Substitutions in a nanobody against a lipocalin-like protein

The starting design was a 122-residue nanobody modelled against a lipocalin-like domain-containing protein from Betaproteobacteria. Every structure and binding outcome described here was computed, and none was measured.

Target sequence: MKIITRNFLLVAVLLSLSNLASALDDRLVGNWQGQRNKDGKCSYMAWTMKRSLDGKFEIAFYKNPEKTQLLNEERGQWETKGDKISLTTEGVPTPDVYTYTFTDNDTVHVSAIERDPSADCMADYEFTDHRVKP

Starting nanobody sequence: QVQLVESGGGSVQPGGSLRLSCVVSGYTVSKLYTGWFRQVPGKGLEWVSGINGGIGDTYYADSVKGRFTISQDNAKNTVYLQMNSLKPEDTAMYYCAARPVTLMGSRDYDYWGKGTQVTVSS

This is the structural model for those sequences.
Amino acid sequence: MKIITRNFLLVAVLLSLSNLASALDDRLVGNWQGQRNKDGKCSYMAWTMKRSLDGKFEIAFYKNPEKTQLLNEERGQWETKGDKISLTTEGVPTPDVYTYTFTDNDTVHVSAIERDPSADCMADYEFTDHRVKP
Amino acid sequence: QVQLVESGGGSVQPGGSLRLSCVVSGYTVSKLYTGWFRQVPGKGLEWVSGINGGIGDTYYADSVKGRFTISQDNAKNTVYLQMNSLKPEDTAMYYCAARPVTLMGSRDYDYWGKGTQVTVSS
Repeated sequence: MKIITRNFLLVAVLLSLSNLASALDDRLVGNWQGQRNKDGKCSYMAWTMKRSLDGKFEIAFYKNPEKTQLLNEERGQWETKGDKISLTTEGVPTPDVYTYTFTDNDTVHVSAIERDPSADCMADYEFTDHRVKP
Repeated sequence: QVQLVESGGGSVQPGGSLRLSCVVSGYTVSKLYTGWFRQVPGKGLEWVSGINGGIGDTYYADSVKGRFTISQDNAKNTVYLQMNSLKPEDTAMYYCAARPVTLMGSRDYDYWGKGTQVTVSS
């Protein structure tokens, strides 16, 4: 009885520690790319995203599909909780939070949690990212 | 530190024009999404207009479309709001605000100016 109680306590402690650990959906790790096509008031924009197991991200934005006209690069921390991904850019106090859904292992649909009143085209509200193959 | 300084507010008659300026220091406007907000005393903030500083996309609230124009001068690190055909309803404190360009604009602005008053009175 005491040995069984100890084993249940160890299992409960391990489950509690796993629940306290930072939740990183490791399916999101790797190199990803996406784009928004020209649509109404949105101009074309493409991006590459690298997410690492240590919770770091790097993102680059481009004017063109060939990714030769760089707009901006940012880096920071990423984490997940449930169906939400948070990106905290270095030097920016407020994280970007999105809802995400995988449609297959290499394709993720991402959408804003709240509408930004400055966004007036659909490409600024939701997008699909694809894993970059080696 | 990033600072935003508005200027160009004032008093005008209905139908008049004003041009607001937002001078940015500590960050390049071409890497910012910059917007204009306004507040009437006793009411909440209303988004007016925005510009993606990297690609030049411009956005407007329905209430100002066709009357207001947002623009950017990278050499002066400045964002402008040209306000034409002003109405008494446009009377407010006007704030510029900015955030880094992101995948989507689904979060609060990080940097705010102190505002400039616009008064349109008959």

Residues are numbered sequentially along each chain, not by an antibody scheme. The nanobody's CDR3 loop lay against the target's strands, with L103 on target W47, I59, F61 and F127, and M104 beside target Y98, Y125 and F127. In CDR2, D57 formed a salt bridge with target R36, and Y59 hydrogen-bonded to target D124. Each design was made from the best design so far and compared with it.

The first design changed M to R at position 104, in CDR3, and was predicted to bind worse. Methionine had rested against the target from Y98 to F127, whereas the arginine variant could not be placed with confidence. No reliable contacts were available to explain the loss, and the starting design was kept.

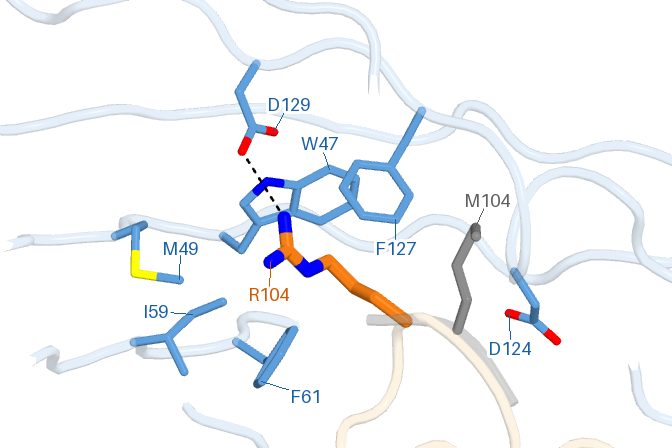
M to R at position 104 near target W47, F61, F127 and D129, with the old side chain gray, the new one orange and target residues blue. These views use one predicted model apiece and draw its polar contacts as dashes; the text follows the consensus of the predictions, so the two can differ.

With M to H at position 104, the predicted strength of binding shrank. Histidine is shorter, more rigid and more polar than methionine, and may have fitted the aromatic surroundings poorly. This complex was also too uncertain to interpret, so methionine stayed.

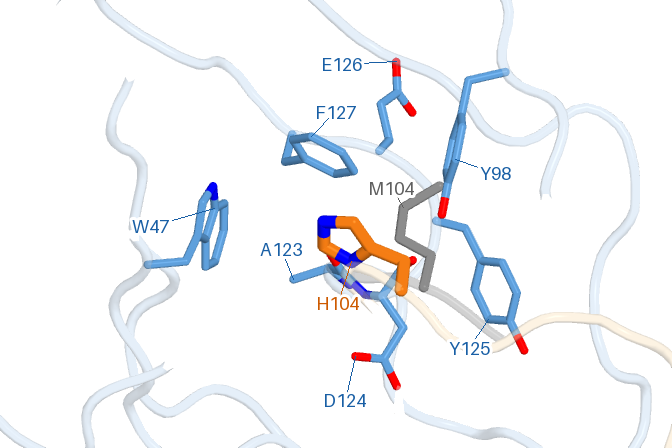
M to H at position 104, with target W47, Y98, Y125 and F127.

Changing G to I at position 54, in CDR2, gave a much improved binder in the prediction. Glycine had only grazed target L71, while isoleucine packed against both L71 and N72. A branched hydrocarbon side chain probably covered greasy surface that glycine had left open. Binder Y33 and F37 also gained contacts along target S118 to D120. This became the best design so far.

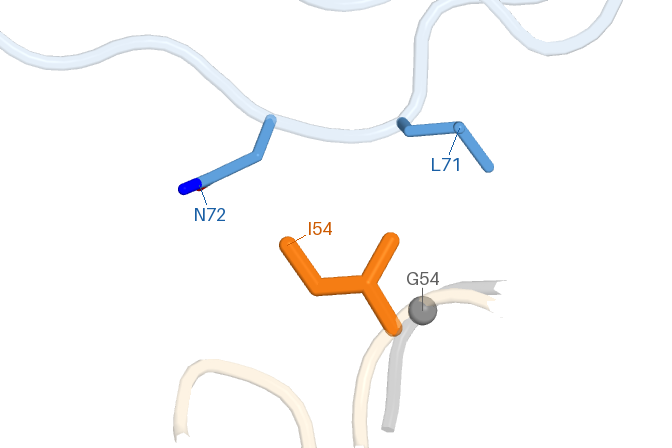
G to I at position 54, with target L71 and N72.

When D to W at position 110, in CDR3, was introduced, predicted binding declined sharply. Aspartate had hydrogen-bonded to target T94, but tryptophan lay against target S118 instead, and binder Y59 lost its hydrogen bonds to target D120 and C121. The large ring may have been too bulky for this spot. The substitution was dropped.

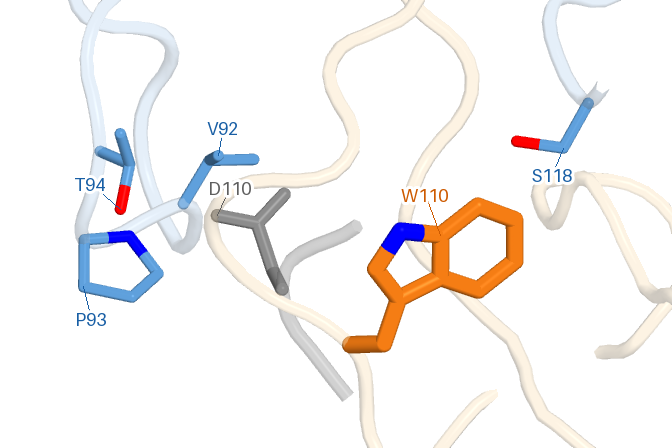
D to W at position 110, with target P93, T94 and S118.

The next design tried M to R at position 104 again, now alongside I54, and was predicted to be a better binder. Methionine had been lying against target R36, C121 and D124. The nanobody shifted, and arginine packed on target W47, F61 and F127 and formed a salt bridge with D129, keeping the backbone hydrogen bond to Y98.

Arginine can lay its long side chain against aromatic rings while its tip pairs with an acid, which plausibly outweighed the nearby positive charge of target R51. The same substitution had fared worse without I54, so its value evidently depended on the rest of the binder. R104 was carried forward.

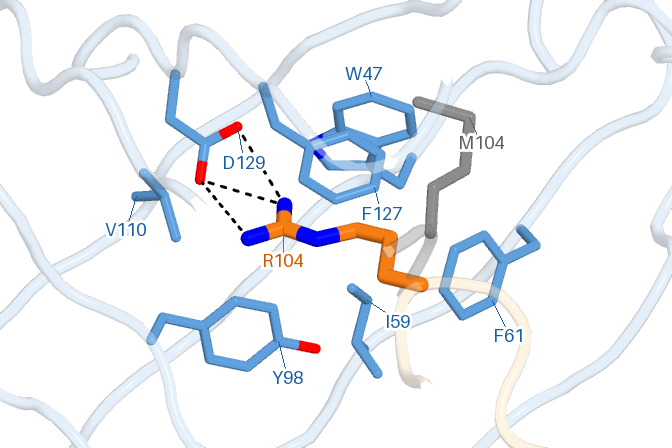
M to R at position 104, with target W47, F61, Y98, F127 and D129.

With D to E at position 57, in CDR2, the modelled interface bound about as well as before. Glutamate kept the hydrogen bond to target S43 and added one to its backbone, while binder L103 lost contact with target L71. Either acid seemed to serve here, and aspartate stayed.

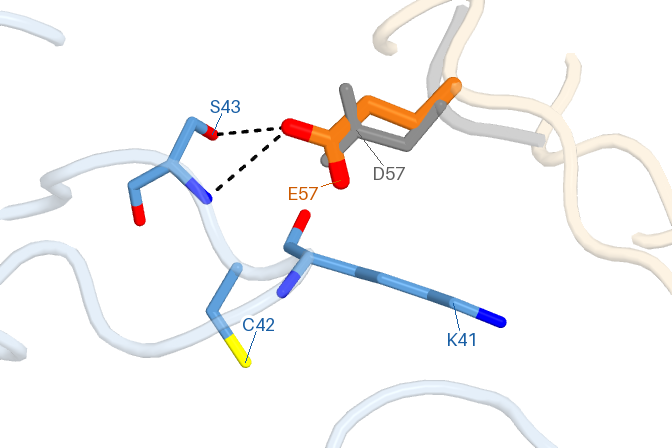
D to E at position 57, with target K41, C42 and S43.

For Y to E at position 59, also in CDR2, the computed strength of binding fell. Tyrosine had packed on target K41, D120 and C121. Glutamate gave up that packing and sat near the negative charge of target D124, and the nanobody moved. Losing the ring and adding repulsion probably both hurt, so tyrosine was retained.

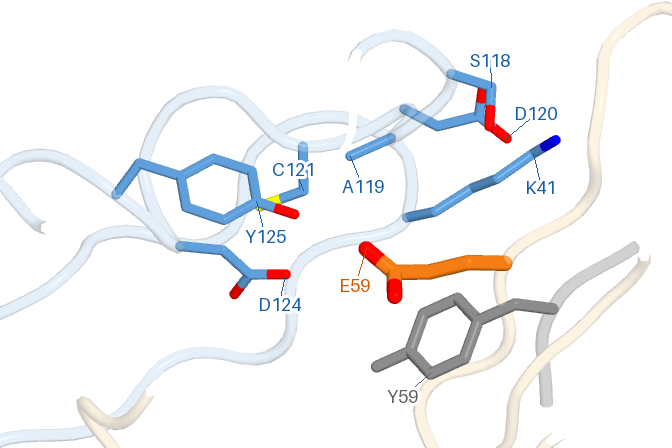
Y to E at position 59, with target K41, D120, C121 and D124.

A design combining Y to S at position 33, in CDR1, with D to V at position 110 behaved as an improved binder in the model. Tyrosine had only brushed target D116 and S118, and serine made no lasting contact. Valine packed on target P93 as aspartate had, and a small hydrophobic group may suit that proline ring better. Binder I55 also gained packing on target S43 and M45. Neither substitution was tested alone, so neither can take the credit, and both were carried forward.

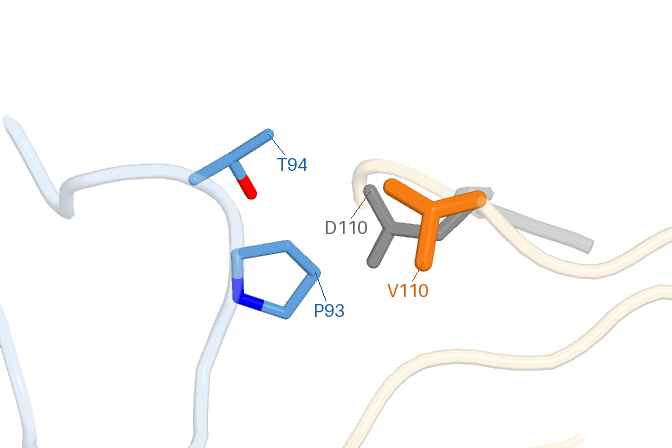
D to V at position 110, with target P93 and T94.

When I to V at position 55, in CDR2, and G to P at position 105, in CDR3, were introduced together, predicted binding declined steeply. Isoleucine had packed on target S43, M45 and L71, but the shorter valine hardly reached S43 and L71. Glycine had skimmed target D96 and Y98, whereas proline pressed on Y125, and the nanobody shifted. Lost packing or a stiffened loop could have been responsible, and neither substitution was kept.

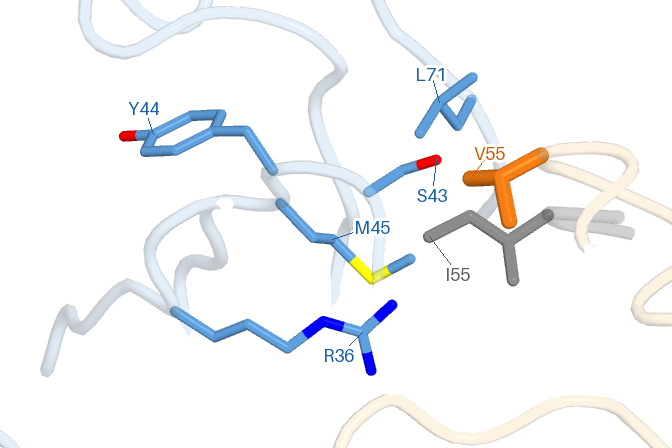
I to V at position 55, with target S43, M45 and L71.

The design with Y to R at position 109, in CDR3, was predicted to be a far worse binder. Neither residue held a steady contact with the target, so direct contacts do not explain this. Binder I55 lost its packing on target S43 and M45, hinting that tyrosine helped support the binding conformation. It stayed.

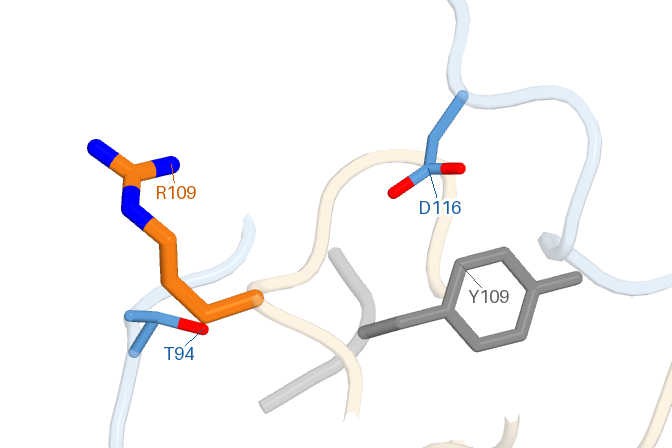
Y to R at position 109, with target T94 and D116.

With D to P at position 108, in CDR3, the modelled interface bound worse. Aspartate had lightly touched target T94, and proline just reached E114. Although binder R99 and R107 gained salt bridges, I55 came away from target S43 and L71. Proline restricts the backbone and may have reshaped the loop. It was not adopted.

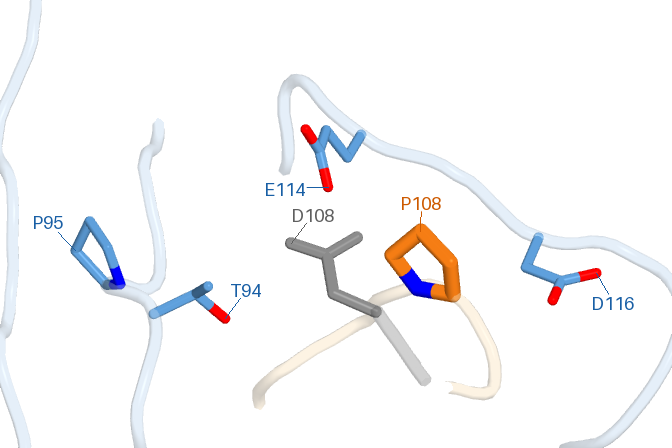
D to P at position 108, with target T94 and E114.

For L to V at position 103 together with S to R at position 106, both in CDR3, the predicted strength of binding shrank greatly. Valine kept leucine's packing on target M45 and F61 but lost L71 and the backbone hydrogen bond to E74. Arginine added a salt bridge to target E114 but lost serine's backbone hydrogen bond to D96. The new charge pair apparently did not offset the losses, though the blame cannot be divided. Both were discarded.

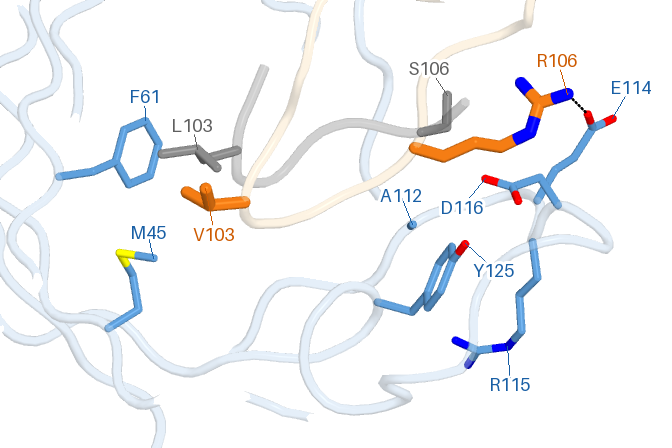
L to V at position 103 and S to R at position 106, with target M45, F61 and E114.

Changing G to R at position 105 produced a severely compromised binder in the prediction. In place of glycine's light touch on target D96 and Y98, arginine packed on Y125, and binder R99 lost its hydrogen bonds to target T94. The loop may need glycine's small size or backbone freedom here, so glycine remained.

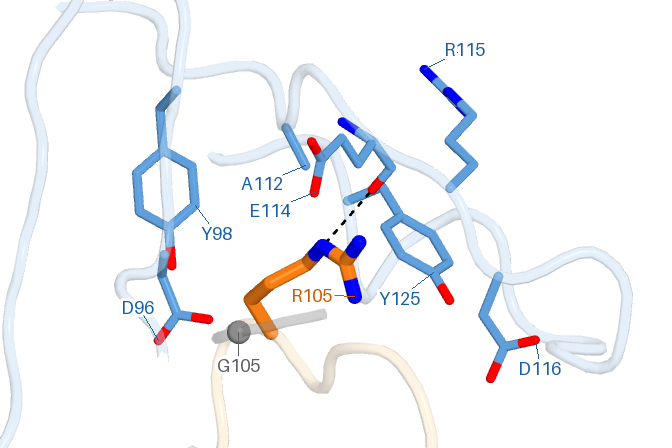
G to R at position 105, with target D96, Y98 and Y125.

When R to G at position 104 was introduced, computed binding fell sharply. The packing on target W47, F61 and F127, the salt bridge to D129 and the backbone bond to Y98 gave way to glancing contacts with D124, Y125 and F127. The nanobody shifted and binder L103 moved onto target W47, apparently without making up the loss. Arginine was retained, and the result suggested that it anchored this arrangement.

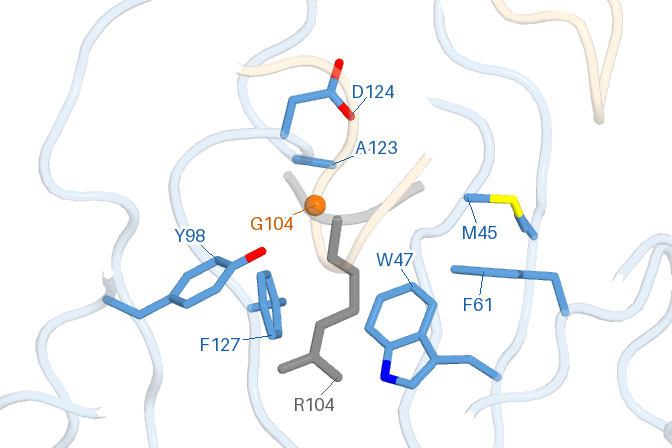
R to G at position 104, with target W47, F61, Y98 and F127.

The design with V to R at position 101, in CDR3, was predicted to be a much poorer binder. Valine had scarcely met target E74, while arginine formed a salt bridge with target D124. Binder Y59 lost its packing on that same aspartate, so the new pairing may have displaced a useful contact. Valine stayed.

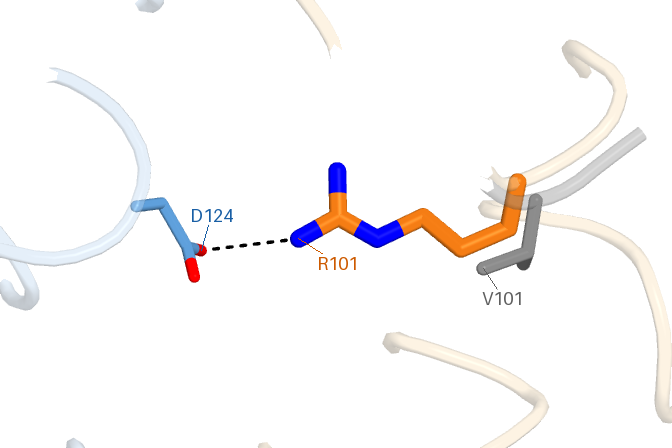
V to R at position 101, with target D124.

With Y to M at position 27, in CDR1, the modelled interface bound much as before. Tyrosine had made only faint contact with target G91, and methionine made none that persisted. The position seemed peripheral by this stage, and tyrosine was kept.

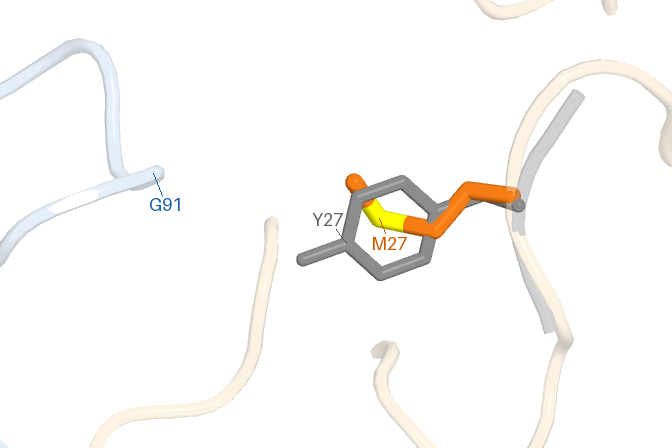
Y to M at position 27, with target G91.

For G to V at position 105, the predicted strength of binding dropped greatly. Valine touched target Y98, A112 and Y125 only lightly, adding little to glycine's slight contacts, and binder Y59 lost its hydrogen bond and packing with target D124. Every design replacing this glycine had fared far worse, which points to a need for little bulk or an unusual backbone shape. Glycine stayed.

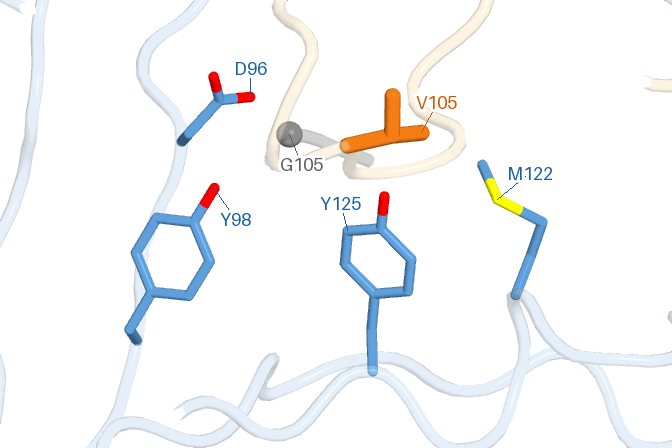
G to V at position 105, with target D96, Y98 and Y125.

The best design overall carried Y to S at position 33, G to I at position 54, M to R at position 104 and D to V at position 110. It was predicted to bind far better than the starting design, with a confidently modelled interface.

Final nanobody sequence: QVQLVESGGGSVQPGGSLRLSCVVSGYTVSKLSTGWFRQVPGKGLEWVSGINGIIGDTYYADSVKGRFTISQDNAKNTVYLQMNSLKPEDTAMYYCAARPVTLRGSRDYVYWGKGTQVTVSS

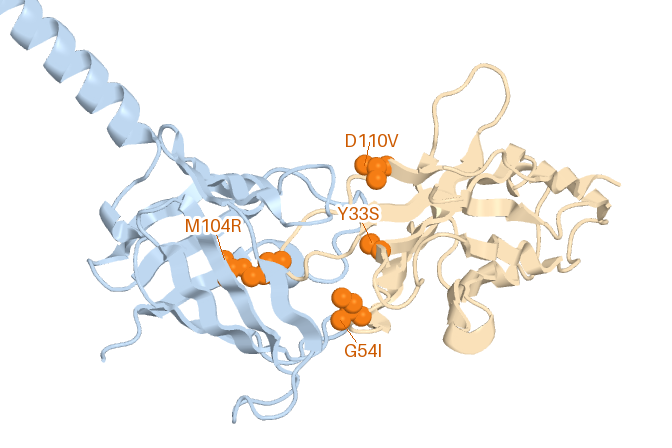
The final complex, with the target pale blue, the binder pale orange and the side chains that differ from the start as orange spheres.

Against this target, the predictions favor hydrophobic side chains at binder positions 54, 55 and 103, covering target M45, F61 and L71. With I54 present, they favor arginine at 104, reaching past target W47, F61 and F127 to D129. Around this core they favor an acid at 57 beside target R36 and S43, and tyrosine at 59 against target D124. Binder R99 and R107 paired with target D96, D116 and D124, although neither was varied. Valine at 110 against target P93 was favored in combination with serine at 33.

The predictions argue against replacing G105, against tryptophan at 110, proline at 108 or glutamate at 59, and against shortening 55 or 103, though those two were tested only alongside other substitutions. They also discourage adding arginine simply because the surface is acidic. Designs with arginine at 101, 105, 106 or 109 were all predicted to bind much worse, even where a new salt bridge formed.